# Mutations at the interface of a minibinder and a DUF5753 protein

The starting design is a 65-residue minibinder that lays its first and third helices against a mostly helical site on a DUF5753 domain-containing protein from Dactylosporangium. All structures and outcomes here are computer predictions, with binding judged from the modelled interface and never measured.

Target sequence: MRNFYESPELVVTMDHFVILRPAHVQYRLDFLEGVYVLQHPRSGRTRPAQEIRAQYGVHDVRLFHTSDRQTFGQVRRALIRALEWRAHYATSAEA

Starting binder sequence: SERYAKAIWNYASKQSDIADKKGDPEARREAIKNFELLVKILPAFKSPIAKLFYQDSKSYLKDNQ

On the binder's first helix, Trp9 lies across target Arg77, Ile80 and Arg81. Ser13 and Ser16 hydrogen-bond to target Arg81 and Arg77 respectively, Asp17 forms a salt bridge with Arg81, and Asp20 meets target Gln70.

On the third helix, Ile49, Leu52 and Phe53 cover a patch formed by target Val35, Ile80, Leu83 and Glu84. Binder Ser59 and Gln55 hydrogen-bond to target Arg76, the latter through a backbone contact. Asp56 pairs with target Arg76 and Arg77, and Asp63 with target Arg69.

Each trial mutates the baseline, meaning the best design so far, and is compared with it. Mutated residues always belong to the binder.

## Aspartate 20 to methionine

Asp20 rests against target Gln70. With methionine in its place, the design comes out behind in the prediction. Met20 still touches Gln70, but binder Ser13 loses its hydrogen bond to target Arg81. Removing a negative charge near this arginine-rich surface may also matter.

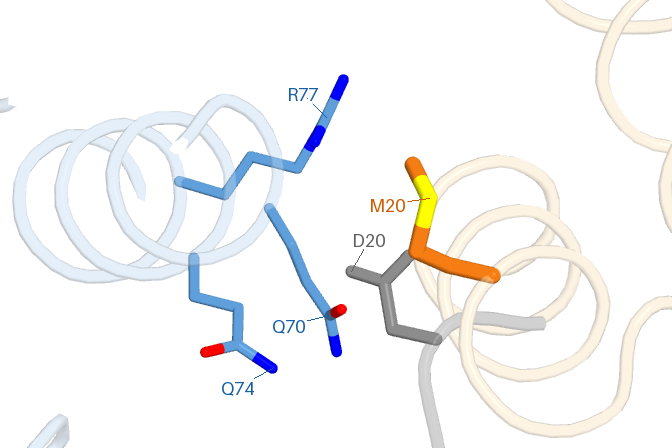
Aspartate 20 to methionine, with the old side chain gray, the new one orange, and target Gln70, Gln74 and Arg77 blue. Throughout, dashed lines are the polar contacts of just the one model drawn; the description keeps to bonds found in a majority of the models.

## Aspartate 63 to proline

Asp63 forms a salt bridge with target Arg69. Proline is strongly disfavored by the calculation, and the binder cannot be placed reliably. It removes the charge and may distort the end of the helix.

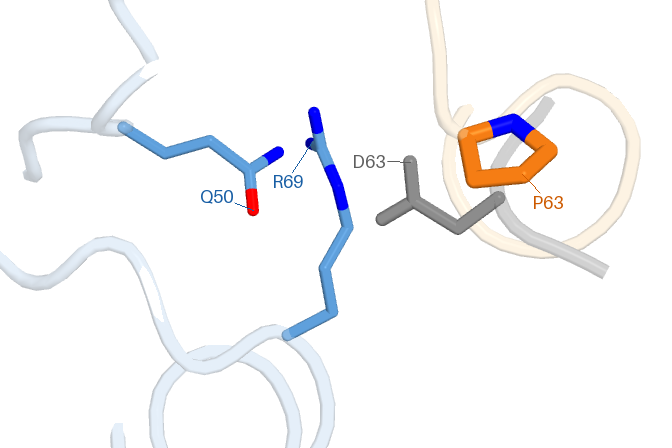
Aspartate 63 to proline, with target Gln50 and Arg69.

## Leucine 38 to alanine

Leu38, on the second helix, has no consistent contact with the target. Shortening it to alanine is predicted to improve binding, and the mutation enters the baseline. Ala38 also stays clear of the target, while binder Ser59 loses its hydrogen bond to target Arg76. The contacts do not explain the gain.

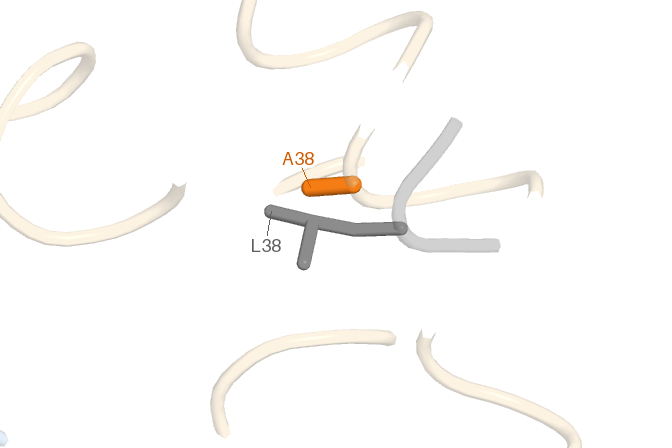
Leucine 38 to alanine, with no target residue near enough to draw.

## Leucine 52 to arginine

Leu52 sits against target Val35 and Ile80. Arginine comes out far behind in the prediction, leaving the binding mode uncertain. A charged group probably suits this nonpolar patch poorly.

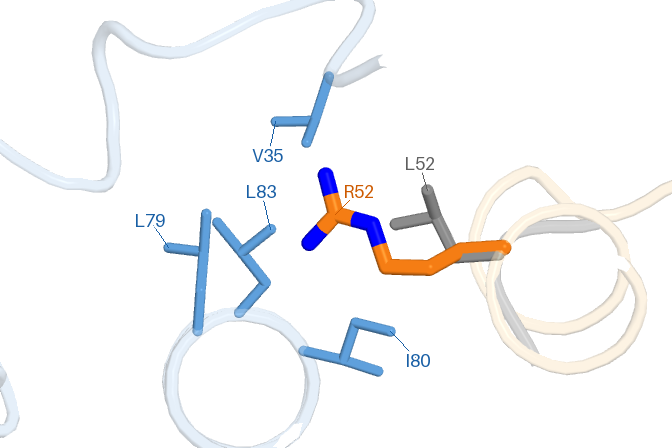
Leucine 52 to arginine, overlaid on the earlier pose beside target Val35, Leu79, Ile80 and Leu83.

## Tryptophan 9 to methionine and aspartate 20 to serine

Trp9 spans target Arg77, Ile80 and Arg81, while Asp20 touches target Gln70 and now hydrogen-bonds to Gln74. Together the mutations are predicted to impair binding severely. No dependable complex emerges. Losing the broad indole ring is a plausible cause, but the two effects cannot be separated.

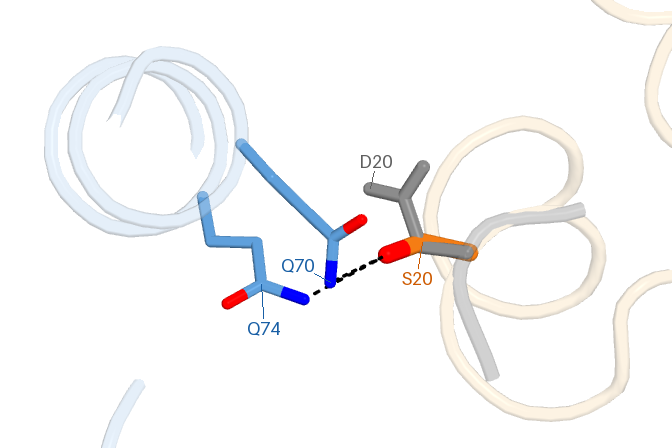
Aspartate 20 to serine, with target Gln70 and Gln74.

## Aspartate 20 to histidine

This trial changes only Asp20, the partner of target Gln70 and Gln74. The calculation strongly disfavors histidine. The ring touches both glutamines and hydrogen-bonds to Gln70, so contact alone seems unable to replace the carboxylate.

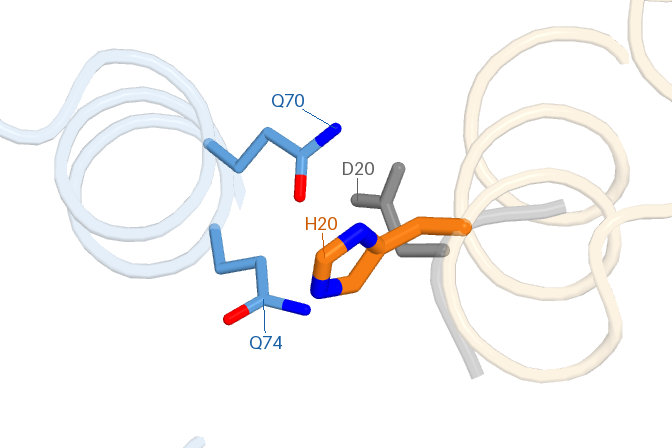
Aspartate 20 to histidine, with target Gln70 and Gln74.

## Lysine 6 to leucine and aspartate 63 to glutamate

In the baseline, Lys6 on the first helix forms a salt bridge with target Glu84, and Asp63 leans on target Arg69. The double mutant falls far behind in the prediction and has no trustworthy placement. Either the lost positive charge or the longer acidic side chain could be responsible.

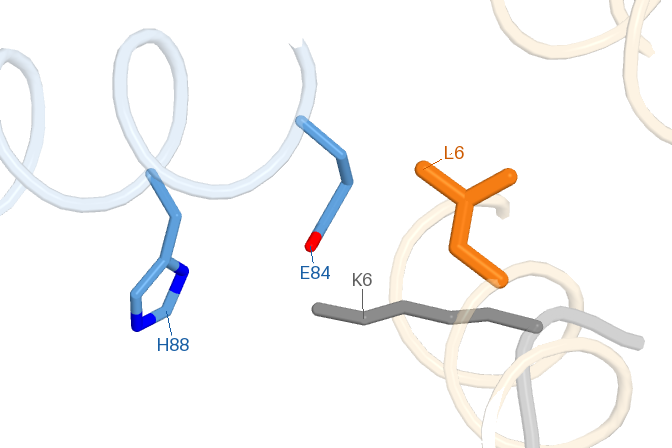
Lysine 6 to leucine, with target Glu84 and His88.

## Lysine 6 to tyrosine

Here Lys6, paired with target Glu84, is mutated alone. Tyrosine is predicted to impair binding. It only grazes Glu84, which suggests a cost from either the lost salt bridge or a poorly accommodated ring.

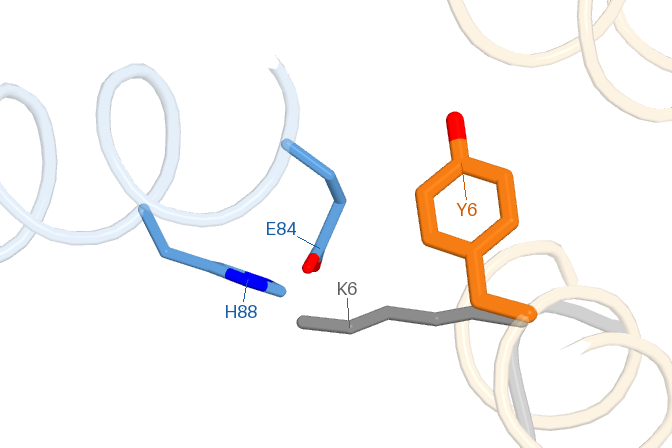
Lysine 6 to tyrosine, with target Glu84 and His88.

## Aspartate 20 to threonine

Asp20 contacts target Gln70 and hydrogen-bonds to Gln74. The threonine variant is heavily disfavored by the calculation. Only the Gln70 contact survives, and a neutral, β-branched residue probably serves both the interface and the helix less well.

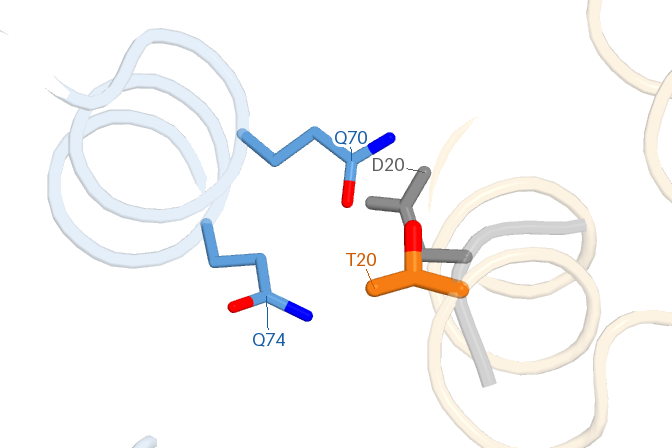
Aspartate 20 to threonine, with target Gln70 and Gln74.

## Asparagine 10 to isoleucine

Asn10, on the first helix, lightly brushes target Arg81 and Glu84. Isoleucine comes out ahead in the prediction and is carried forward. Ile10 makes only marginal contact with Glu84, so the interface offers no clear explanation.

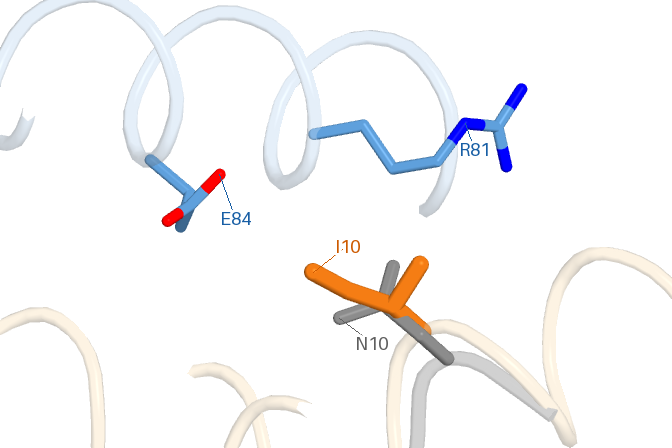
Asparagine 10 to isoleucine, with target Arg81 and Glu84.

## Lysine 6 to arginine and leucine 52 to asparagine

Lys6 pairs with target Glu84, and Leu52 covers target Val35 and Ile80. Predicted binding is greatly impaired by the combination. Arg6 preserves the salt bridge, whereas Asn52 gives up the nonpolar contacts and hydrogen-bonds to target Arg76. Binder Ile10 and Ser13 gain packing, but Ser16 loses its bond to target Arg77. Uncovering the hydrophobic patch seems the likeliest cause, although this trial does not isolate it.

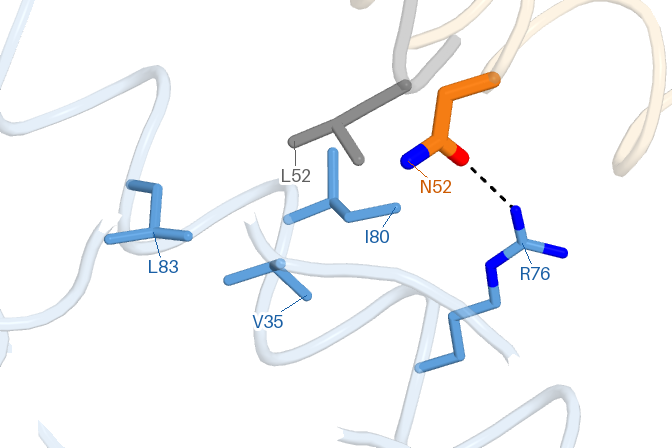
Leucine 52 to asparagine, with target Val35, Arg76, Ile80 and Leu83.

## Phenylalanine 35 to glutamate and leucine 52 to lysine

Binder Phe35, on the second helix, just reaches target Arg77, while Leu52 lies on target Val35 and Ile80. This pair comes out far behind in the prediction, without a reliable docking. Charge at position 52 may again be at fault, though losing Phe35 could also unsettle the fold.

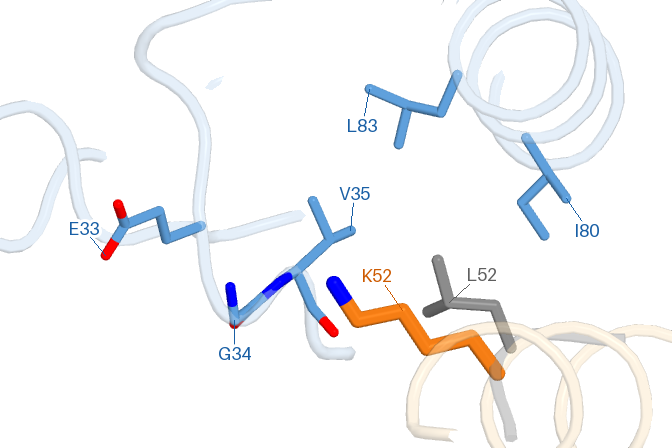
Leucine 52 to lysine, overlaid on the earlier pose near target Val35, Ile80 and Leu83.

## Aspartate 20 to asparagine

Asparagine offers a neutral near-copy of Asp20, which meets target Gln70 and Gln74. It is disfavored by the calculation. The hydrogen bond to Gln74 remains, but the Gln70 packing goes. Since even this close analogue falls short, the negative charge probably contributes.

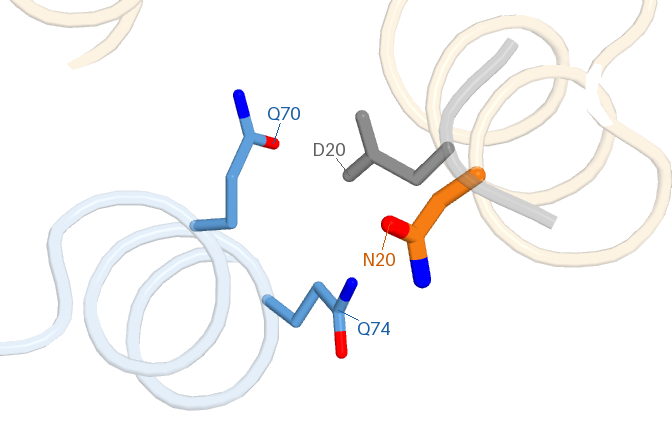
Aspartate 20 to asparagine, with target Gln70 and Gln74.

## Phenylalanine 53 to methionine and aspartate 56 to serine

Phe53 rests on target Ile80 and Glu84. Asp56 touches target Arg76, Arg77 and Ile80, with a salt bridge to Arg77. The two mutations are together predicted to improve binding, and both join the baseline. Met53 keeps the ring's partners, Ser56 touches only Arg76, and binder Phe35 now settles against Arg77. A flexible methionine and a smaller serine may allow a fit that outweighs the lost salt bridge, but neither can be credited alone.

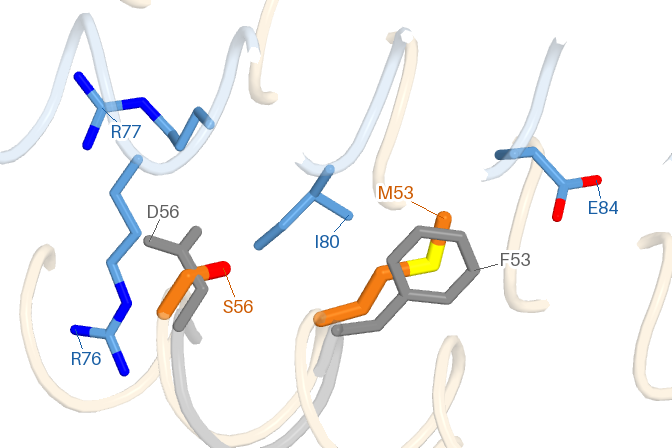
Phenylalanine 53 to methionine and aspartate 56 to serine, with target Arg76, Arg77, Ile80 and Glu84.

## Lysine 6 to alanine

Lys6 still forms its salt bridge with target Glu84. Alanine comes out about level in the prediction, and the baseline keeps lysine. Ala6 scarcely reaches Glu84, while binder Ile10 gains contact with it. The bridge thus appears dispensable here, hinting that bulk was the problem with tyrosine, although that trial used an earlier baseline.

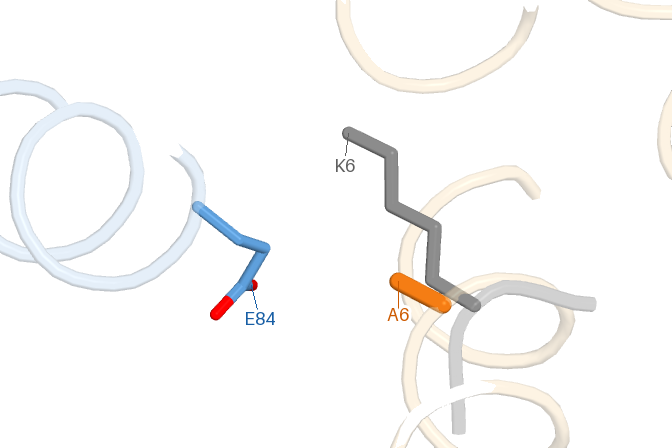
Lysine 6 to alanine, with target Glu84.

## Phenylalanine 35 to tyrosine and leucine 52 to tyrosine

Binder Phe35 lies against target Arg77, and Leu52 against target Val35 and Ile80. The calculation strongly disfavors the two tyrosines and yields no convincing arrangement. The ring may be too large at position 52, or the added hydroxyl may be unwelcome at binder position 35.

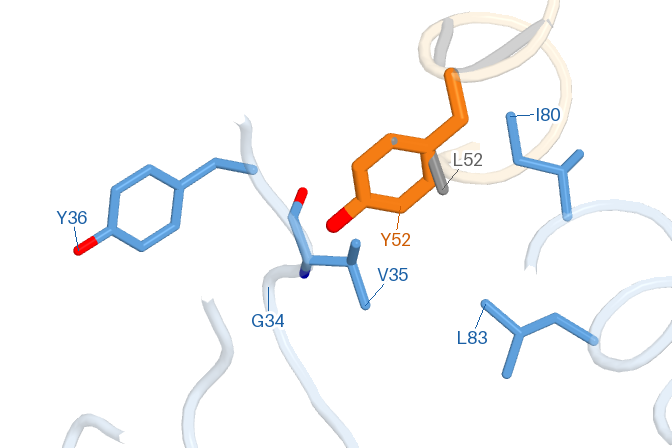
Leucine 52 to tyrosine, overlaid on the earlier pose near target Val35, Tyr36, Ile80 and Leu83.

## Tryptophan 9 to glutamate

Trp9 covers target Arg77, Ile80 and Arg81. Glutamate is predicted to impair binding sharply. The binder shifts, and Glu9 forms a salt bridge with target Arg76. Binder Ile10, Ser13 and Lys14 move onto target Arg77, while the original hydrogen bonds of Ser13 and Ser16 and the packing of Lys6 are lost. The indole apparently holds the helix in register in a way that a complementary charge cannot.

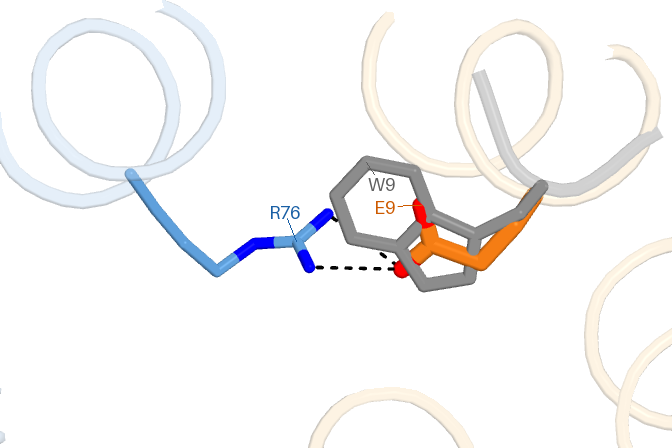
Tryptophan 9 to glutamate beside target Arg76, with the old binder overlaid on the new pose.

## Isoleucine 49 to lysine

Ile49 nestles against target Leu83 and Glu84. With lysine, the design drops far behind in the prediction and its position becomes uncertain. Nonpolar contact with Leu83 probably matters more than any possible pairing with Glu84.

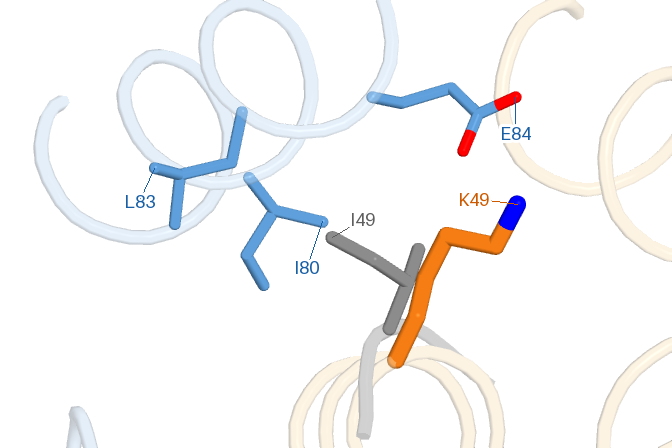
Isoleucine 49 to lysine, overlaid on the earlier pose beside target Ile80, Leu83 and Glu84.

## Tyrosine 60 to alanine

Tyr60, on the third helix, contacts target Arg77. Alanine leaves predicted binding essentially unchanged and is not adopted. Neither Ala60 nor binder Phe35 keeps steady packing against Arg77. New contacts may compensate, as binder Ser13 and Ser16 close on Arg77 and Lys14 on target Arg81.

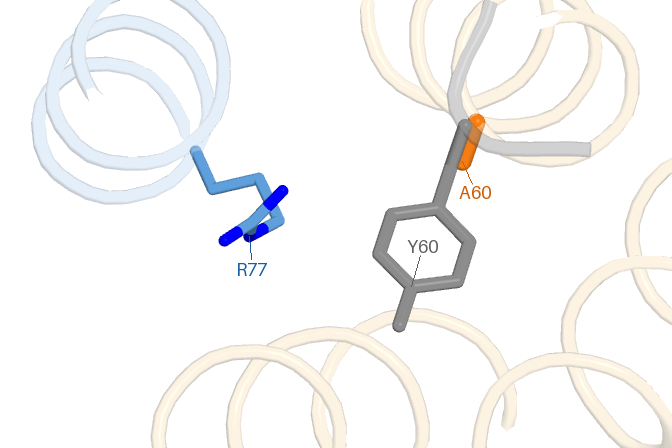
Tyrosine 60 to alanine, with target Arg77.

## The final design and the target's preferences

The best design overall combines leucine 38 to alanine, asparagine 10 to isoleucine, phenylalanine 53 to methionine and aspartate 56 to serine. It comes out far ahead of the start in the prediction, and its interface is modelled with confidence.

Final binder sequence: SERYAKAIWIYASKQSDIADKKGDPEARREAIKNFELAVKILPAFKSPIAKLMYQSSKSYLKDNQ

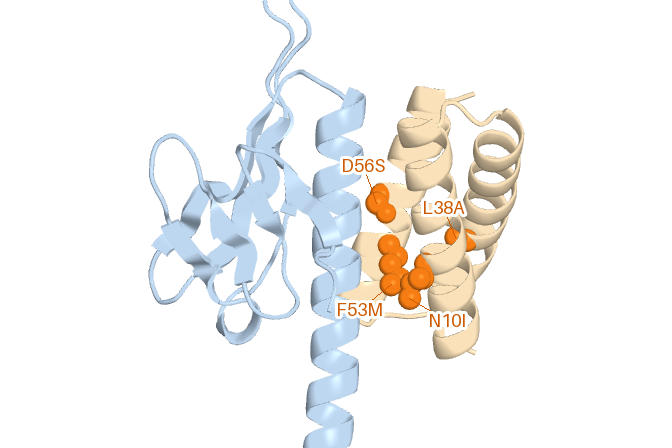
The final complex, with the target pale blue, the binder pale orange and side chains that differ from the start as orange spheres.

The predictions favor a hydrophobic center around target Ile80 and Leu83, supplied by tryptophan at binder position 9, isoleucine at 49 and leucine at 52. Methionine at 53 is favored together with a small serine at 56. Isoleucine at 10 and alanine at 38 also help, for reasons the contacts leave open.

Around this center, the favored design is polar. Aspartate at binder position 20, facing target Gln70 and Gln74, is preferred to every replacement tried. Binder Ser13, Ser16, Asp17, Ser59 and Asp63 engage the target's arginines in the final model, although of these only Asp63 is probed by mutation. Positions 6 and 60 each tolerate alanine.

The calculations argue against glutamate at 9, lysine at 49, tyrosine at 6 and proline at 63. Every variant with a charged, polar or aromatic residue at 52 also fares badly, though only arginine is tested alone. Despite the target's many charges, predicted binding suffers when a central nonpolar contact is traded for a charged side chain.